Client: The target is an HNH domain-containing protein from Armatimonadota, possibly just one domain of it: MPSRRRALCVYCGSSEDITVDHVVPLSRAREFRIRRSILDNPSNRVPCCRACNAEKGNMHPRQWLEAHPEYRRRLVASAKYLSDTVRRIAGLD

My starting nanobody, numbered sequentially along its chain, is: DVQLVESGGGLVQAGGSLRLSCAASGFTFDDYAVYWGRQAPGKGREWVSGIDEDGEQTAYASSVKGRFTISRDNAKNTLYLQMNNLKPEDTALYYCVKDNPDGRGYYGDLDAYYYWGQGTQVTVSS

Backbone model:
């Protein structure tokens, strides 16, 4: 990605303690009947500050984004590379 | 030694179709998911599509969903990408990549994957 410089949290916009979040948590792959390899790749990864990552945990991504309309809006605007599978599960299609 | 050899690229008019192949050797092909990635001129490598080990599940980038179809033939150790309704923005060097279970790489970026083929050029003219 051309924006490999300082990343911002896709949810809250913070620049502090940026980690990688899987939008669809890998721990839920069996629940969704999705093979881990379909989720464990760059098409499911977003920059995420430690605080948002901790709050989200392994929460269902649809529930997480419905509870935070501002996070959903920012995610949609900045992470257009998410796969069709990720978008369907997270309610972004 | 792990080898991935792409073929089937070429010059095609917008609206046209191409079928890419990737011949794999040097590993147990059906133990791994495989992906297609692409790199447009002056840009980073993008994940395009993926298929799981036995070919049951697939996923696509939104930009190609409905136009591209990934498939694999485990008996022939070959990965395919059927590309229909091609657009000028599909112009890129296309790579097949072997799954990296550690999942390294940046967001939407395939640079951290271990095994890249040489690529096959797809050029779509308007």
């Amino acid at each position: 990605m051309p924006s490999r410089r300082r990343a911002l949290c896709v949810y809250c916009g913070s620049s502090e303690d940026i980690t990688v979040d899987h939008v669809v948590p890998l721990s839920r792959a069996r629940e969704f009947r999705i093979r881990r390899s379909i989720l464990d790749n760059p098409s499911n990864r977003v920059p995420c500050c430690r605080a948002c990552n901790a709050e989200k945990g392994n929460m269902h991504p649809r529930q997480w984004l419905e509870a935070h309309p501002e996070y959903r809006r920012r995610l949609v605007a900045s992470a257009k590379y998410l796969s069709d599978t990720v978008r369907r599960i997270a309610g972004l299609d | 030694d792990v080898q991935l050899v792409e073929s089937g690229g070429g010059l095609v008019q917008a609206g046209g179709s191409l079928r890419l192949s990737c011949a794999a050797s040097g590993f147990t092909f059906d133990d791994y998911a495989v992906y297609w990635g692409r790199q447009a001129p002056g840009k980073g490598r993008e994940w395009v599509s993926g298929i799981d080990e036995d070919g049951e599940q697939t996923a696509y980038a939104s930009s190609v969903k409905g136009r591209f179809t990934i498939s694999r033939d485990n008996a022939k150790n070959t990965l395919y990408l059927q590309m229909n309704n091609l657009k000028p923005e599909d112009t890129a060097l296309y790579y097949c990549v072997k799954d990296n279970p550690d999942g390294r790489g940046y967001y939407g970026d395939l640079d951290a994957y271990y095994y890249w083929g040489q690529g096959t050029q797809v050029t779509v003219s308007s």

Consultant: All the structures and binding outcomes here are computed estimates, and none has been measured.

Client: The first step is Gln57Asp/Ala112Glu. The binder's Gln57, in CDR2, hydrogen-bonds to the backbone of target Arg33 and Arg35 and lies against Ile34 and Arg35. Ala112, in CDR3, has no stable contact. Does the pair weaken the interaction?

Consultant: Yes, it is predicted to weaken it greatly, leaving no reliable binding pose. Aspartate cannot donate hydrogen bonds as glutamine does, which may matter, but this step cannot separate the two mutations.

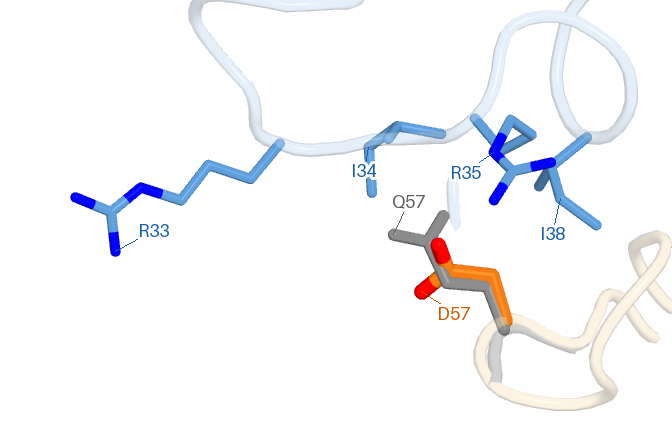
Gln57Asp on the parent's pose near target Arg33, Ile34, Arg35 and Ile38, with the old side chain gray, the new one orange and target residues blue. In every panel, a dashed line is a polar contact in that particular model; the description keeps to bonds found in a majority of the models.

Client: Ala33 in CDR1 only grazes the target's Ser37. Does Ala33Leu strengthen or weaken the complex?

Consultant: It weakens the modelled complex severely, and no convincing pose emerges. There is probably too little room here for a larger side chain.

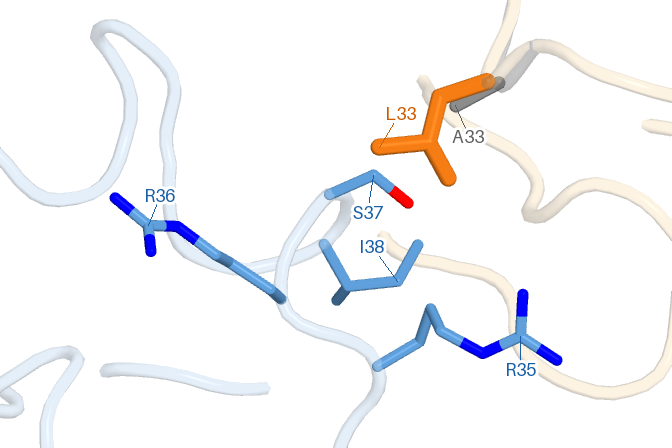
Ala33Leu on the parent's pose, beside target residues Arg35 to Ile38.

Client: Glu53 in CDR2 forms a salt bridge with target Arg35, and Tyr113 in CDR3 rests on target Pro42. Is Glu53Pro/Tyr113Pro harmful or helpful?

Consultant: Harmful, by prediction. Pro53 just brushes the target's Ser37, and Pro113 holds no contact. Either lost interaction could be responsible, as could proline's restriction of the backbone.

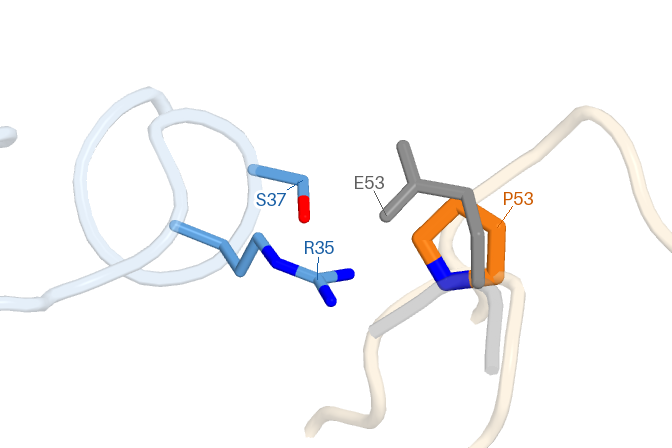
Glu53Pro with target Arg35 and Ser37.

Client: Gly50 in CDR2 makes only glancing contact with target Ile38. Suppose I say Gly50Arg would impair recognition. True?

Consultant: True, predicted recognition is badly impaired, with no dependable pose. Arginine likely crowds a tight spot, and it brings positive charge toward an arginine-rich stretch of the target.

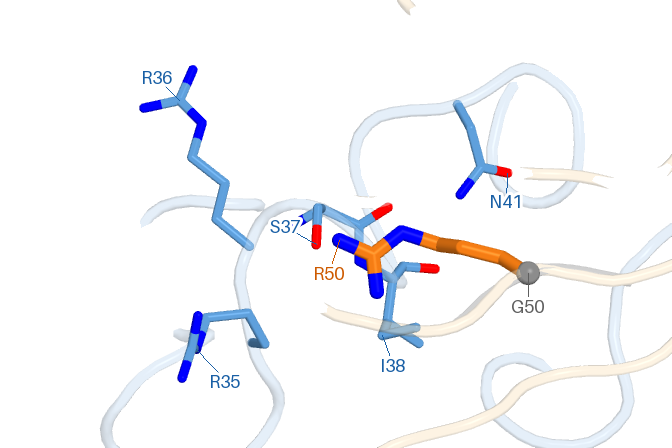
Gly50Arg on the parent's pose, near target Arg35 to Ile38 and Asn41.

Client: Now Gln57Asp alone, replacing the glutamine that bonds to the target backbone at Arg33 and Arg35. Does it weaken the interaction?

Consultant: Yes, sharply in the prediction, and again the binder finds no settled pose. This mutation is damaging even without Ala112Glu. A negative charge might seem to suit those arginines, but the bonds are to their backbone, which apparently needs glutamine's reach and amide group.

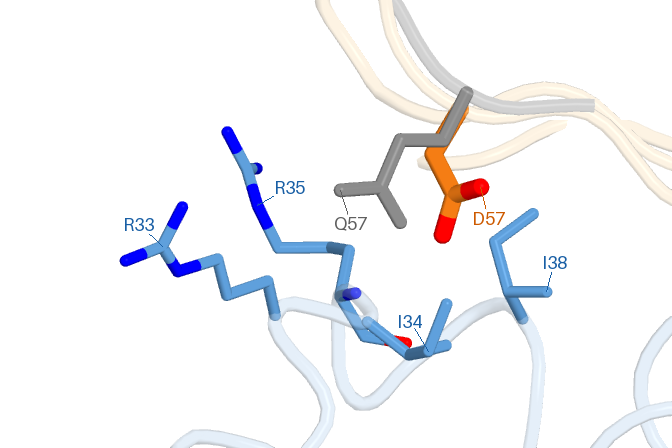
Gln57Asp on the parent's pose, facing target Arg33, Ile34, Arg35 and Ile38.

Client: Tyr107 in CDR3 nestles against the target's Val20, Arg45, Val46, Pro47 and Tyr81. Does Tyr107Glu strengthen or weaken the complex?

Consultant: It is predicted to weaken it. Glu107 keeps no stable contact, and the binder's Gly108 loses its backbone hydrogen bond to target Pro42. Binder Tyr106 shifts from target Arg4 to Val20, and binder Tyr60 stops packing against target Asp84. This largely nonpolar patch seems to suit a ring better than a charge.

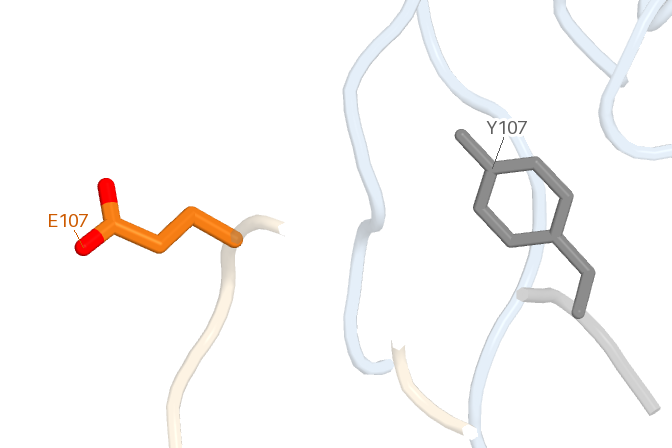
Tyr107Glu with the old binder laid onto the new pose, and no target residue near enough to draw.

Client: Ala59Arg/Tyr107Arg replaces that same tyrosine, along with a CDR2 alanine that lightly touches target Ile38, Ser83, Asp84 and Thr85. Harmful or helpful?

Consultant: Very harmful, the model suggests, with no credible pose. Arginine could be too large at 59, too polar at 107, or both.

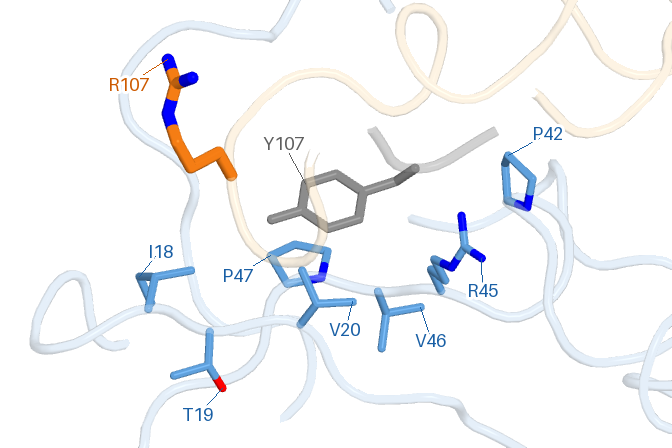
Tyr107Arg on the parent's pose, among target Ile18, Thr19, Val20, Pro42, Arg45, Val46 and Pro47.

Client: Thr58 in CDR2 skims the target's Ile38 and Thr85. Would it be true to say Thr58Ser impairs recognition?

Consultant: Not true; predicted recognition stays steady. Serine makes the same faint contacts, so threonine's methyl group seems to add little. With no gain, the parent keeps Thr58.

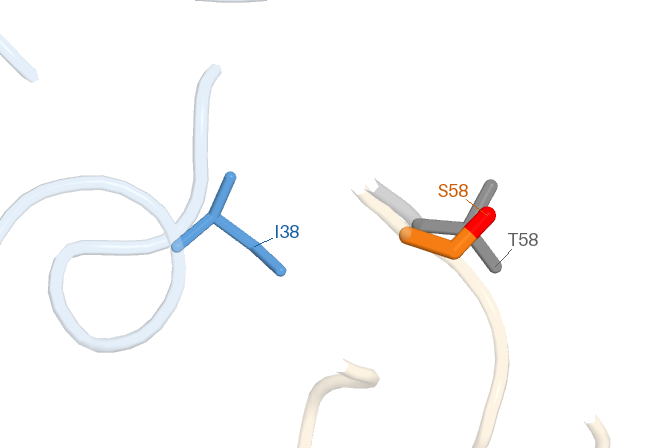
Thr58Ser beside target Ile38.

Client: Back to Gln57, with its backbone bonds and its packing along target Ile34 and Arg35. Does Gln57Met weaken the interaction?

Consultant: Yes, the computed interaction is far weaker and no pose can be trusted. Methionine has similar length but no amide, so filling the space appears insufficient without the hydrogen bonds.

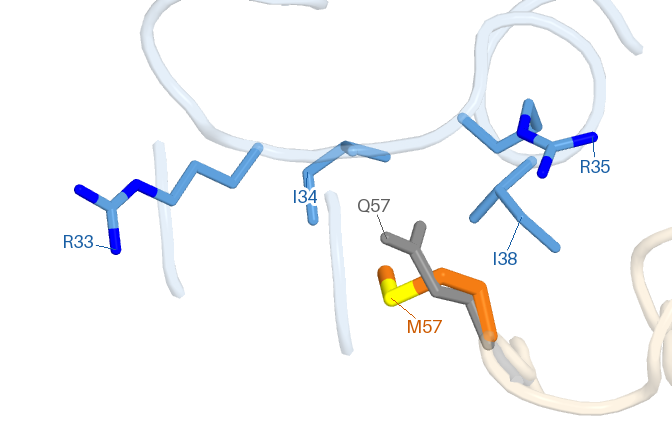
Gln57Met on the parent's pose, next to target Arg33, Ile34, Arg35 and Ile38.

Client: Asp54 in CDR2 has a salt bridge to target Arg35. Does Asp54Gln strengthen or weaken the complex?

Consultant: It is predicted to do neither. Gln54 makes no lasting contact. Elsewhere, binder Arg104 pairs with target Asp40 and binder Tyr114 meets target Pro42, while binder Tyr106 leaves target Arg4. The bridge looks dispensable, perhaps because the binder has other acids nearby. The parent remains the starting design.

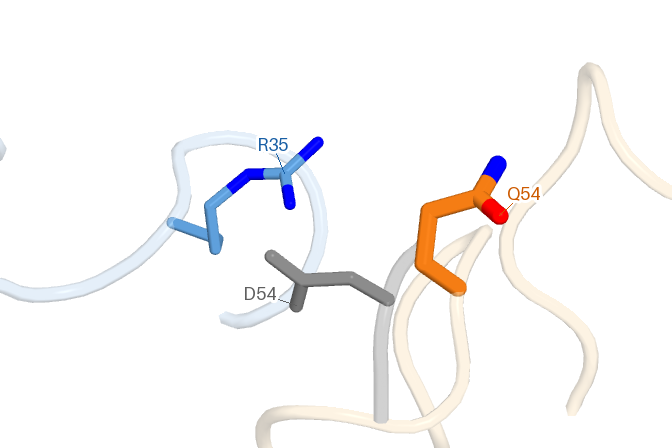
Asp54Gln with target Arg35.

Client: Ala59 sits just within reach of target Ile38 and Ser83 to Thr85, while Pro101 in CDR3 has no regular contact. Is Ala59His/Pro101His harmful or helpful?

Consultant: Apparently very harmful, as the prediction yields no reliable pose. A ring may not fit at 59, though losing the proline could also reshape CDR3.

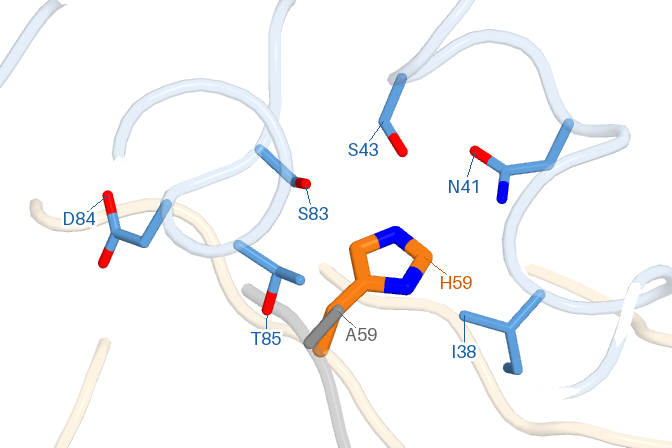
Ala59His among target Ile38, Asn41, Ser43, Ser83, Asp84 and Thr85.

Client: Gly105 in CDR3 is in slight contact with target Arg45. Say Gly105Val would impair recognition. True?

Consultant: True, recognition is expected to suffer. Val105 reaches target Val20, and binder Tyr114 gains contacts with target Pro42 and Arg45. But the binder loses Tyr35's hydrogen bond to target Ser37, Tyr107's packing on Arg45 and Tyr113's on Pro42. A branched residue may distort a loop that relies on glycine's flexibility.

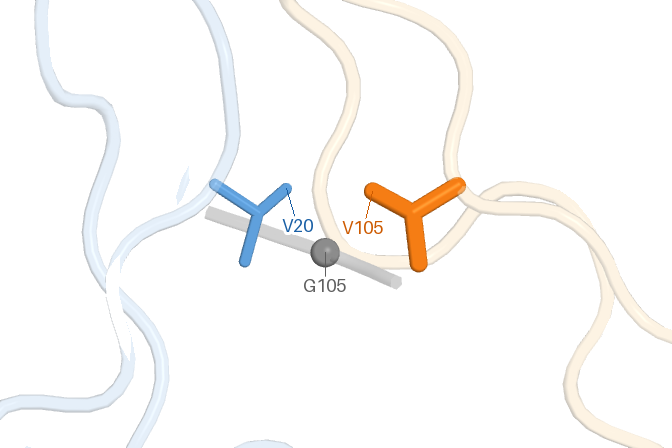
Gly105Val near target Val20, with the old binder laid onto the new pose.

Client: Glu53Pro/Arg104Thr replaces the glutamate that pairs with target Arg35 and a CDR3 arginine with no stable contact. Does it weaken the interaction?

Consultant: Yes, by a large predicted margin. Pro53 only grazes target Ser37, Thr104 only grazes target Arg4, and binder Tyr107 comes off target Val20. Both pairs containing Pro53 fare poorly, which casts suspicion on it without isolating it.

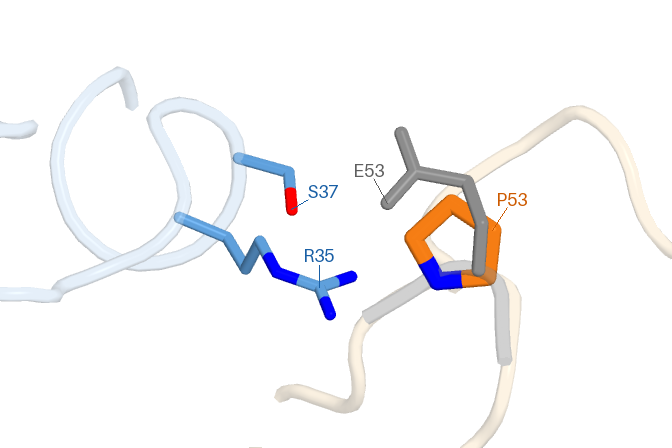
Glu53Pro near target Arg35 and Ser37.

Client: Asp54Tyr/Arg104Asp changes that same arginine, plus the aspartate bridging to target Arg35. Does it strengthen or weaken the complex?

Consultant: It strengthens the predicted complex and becomes the parent. Tyr54 lies against target Arg35, while Asp104 has no stable contact. Binder Asp109 now meets target Arg4, and Tyr114 takes over from Tyr113 on target Pro42. A ring can pack well against arginine, and less positive charge in CDR3 may suit this basic surface, but neither mutation can take the credit alone.

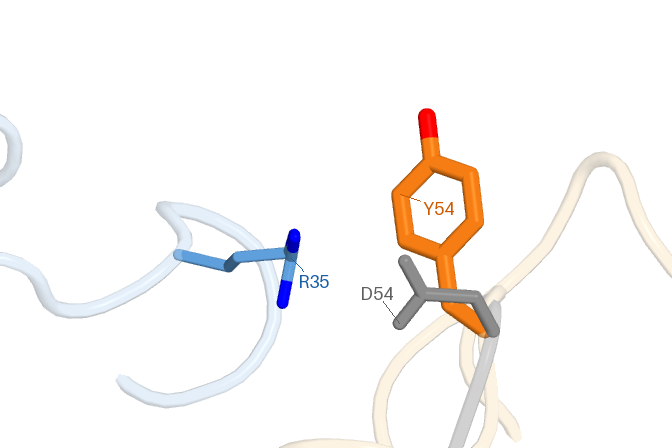
Asp54Tyr with target Arg35.

Client: In this parent, Ala33 is still at the edge of target Ser37. Is Ala33Phe harmful or helpful?

Consultant: Severely harmful in the model, with no convincing pose. Together with the leucine result, that suggests there is no space for bulk, whether aliphatic or aromatic.

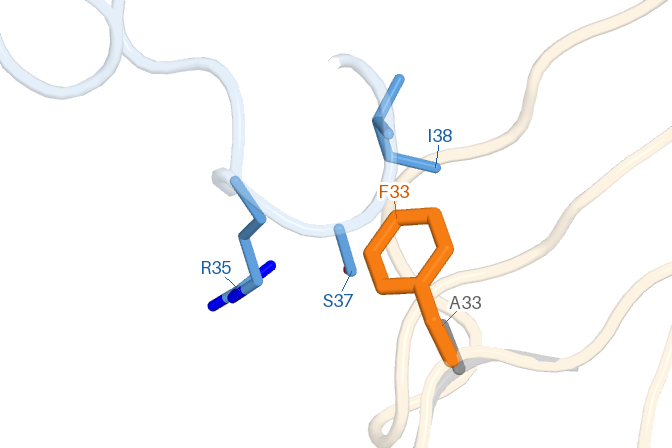
Ala33Phe on the parent's pose, near target Arg35, Ser37 and Ile38.

Client: Asp109 in CDR3 lies against target Arg4 and forms a salt bridge with it. Asp109Leu would impair recognition: true?

Consultant: Not true; predicted recognition improves, and the mutation is carried forward. Leu109 lightly touches the target's Met1, Pro2 and Pro42, while binder Asp104 picks up the salt bridge to Arg4. The likely benefit is that the arginine keeps a partner while nonpolar neighbors gain a nonpolar side chain.

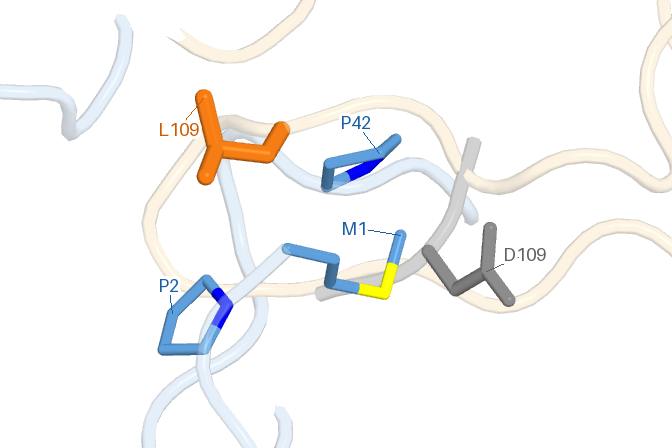
Asp109Leu near target Met1, Pro2 and Pro42, with the old binder laid onto the new pose.

Client: Tyr106 in CDR3 now hydrogen-bonds to the backbone of target Arg4 and packs against Arg4 and Val20. Does Tyr106Ala weaken the interaction?

Consultant: No, the predicted interaction tightens, making this the new parent. Ala106 sits against target Val20 and Arg45. The backbone of binder Asp104 bonds to target Arg4, binder Tyr107 also reaches that arginine, and framework Trp47 meets target Pro42. Removing the ring may let the loop settle closer.

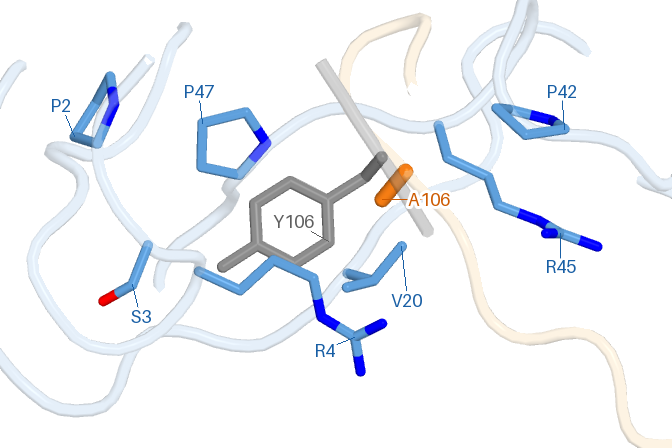
Tyr106Ala among target Pro2, Ser3, Arg4, Val20, Pro42, Arg45 and Pro47.

Client: Now Ala59Arg alone, at the alanine that brushes target Ile38, Ser83, Asp84 and Thr85. Does it strengthen or weaken the complex?

Consultant: It weakens the computed complex greatly, leaving no dependable pose. Although target Asp84 offers an opposite charge, the gap is probably too narrow, which would also fit the earlier pairs with arginine or histidine here.

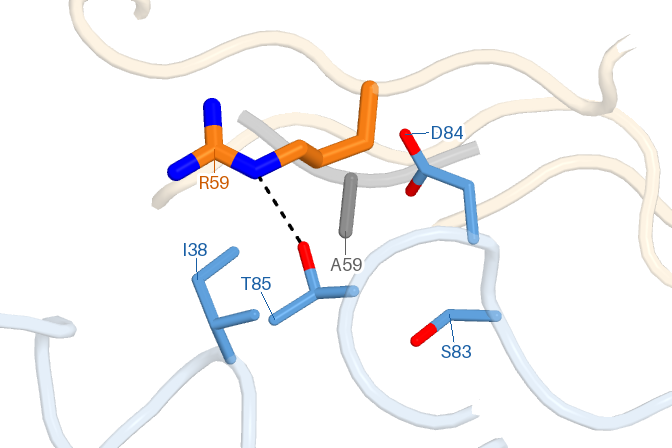
Ala59Arg on the parent's pose, near target Ile38, Ser83, Asp84 and Thr85.

Client: Tyr35 in CDR1 bonds to the backbone of target Ser37 and rests on Asn41. Gln57 keeps its bonds to target Arg33 and Arg35 and packs against Ile34, Arg35 and Ile38. Is Tyr35His/Gln57Ile harmful or helpful?

Consultant: Very harmful, by prediction, with no trustworthy pose. Isoleucine lacks the amide, like the other replacements at 57, and that could be enough. Histidine may fall short of target Ser37, but its own effect is unknown.

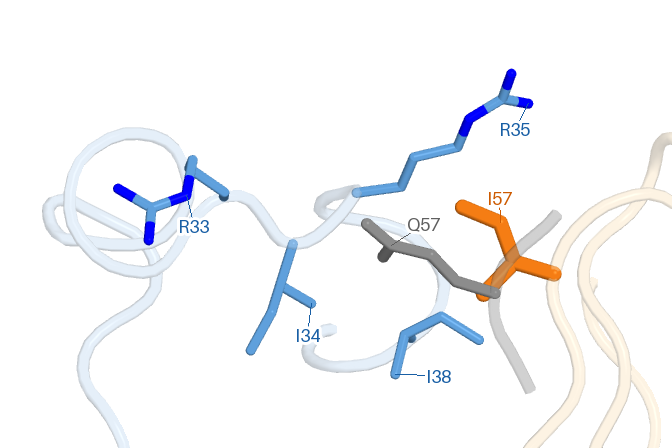
Gln57Ile on the parent's pose, beside target Arg33, Ile34, Arg35 and Ile38.

Client: Which design comes out best overall?

Consultant: The one carrying Asp54Tyr/Arg104Asp/Tyr106Ala/Asp109Leu. It is predicted to bind far better than the start, with a confidently modelled interface: DVQLVESGGGLVQAGGSLRLSCAASGFTFDDYAVYWGRQAPGKGREWVSGIDEYGEQTAYASSVKGRFTISRDNAKNTLYLQMNNLKPEDTALYYCVKDNPDGDGAYGLLDAYYYWGQGTQVTVSS

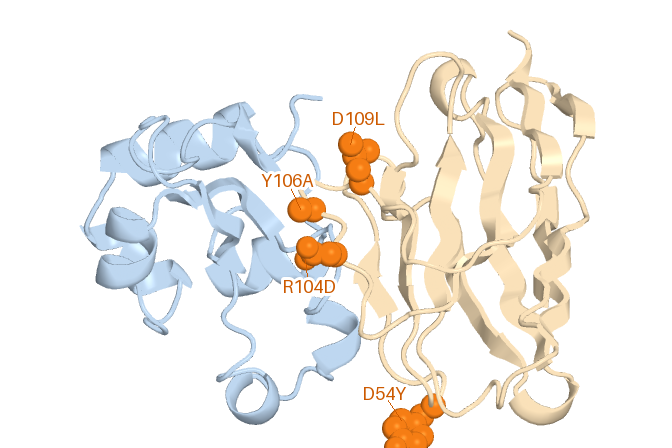
The whole final complex, with the target pale blue, the binder pale orange and the side chains that differ from the start as orange spheres.

Client: So what does this target want from a binder?

Consultant: The predictions favor glutamine at binder position 57, bonding to the target backbone at Arg33 and Arg35. Around target Arg35 they favor acids at 52 and 56, with tyrosine accepted at 54.

In CDR3 they favor Tyr107 against the target's Val46, Pro47 and Tyr81, flanked by the small Gly105, Ala106 and Gly108, with backbone bonds from the loop to target Arg45 and Pro42. An acid at 104 serves target Arg4, and leucine at 109 meets target Met1.

The modelled interface also rests on binder Tyr35 at target Ser37, Trp47 along target Asn41 to Ser43, and Tyr60 and Lys65 at target Asp84, though no step tests these individually.

The predictions argue against bulk at 33, 50, 59 and 105, charge at 107, losing the amide at 57 and, less certainly, proline at 53. A binder residue that hardly touches this target may have no room to grow, and a large one with several contacts may still be worth trimming.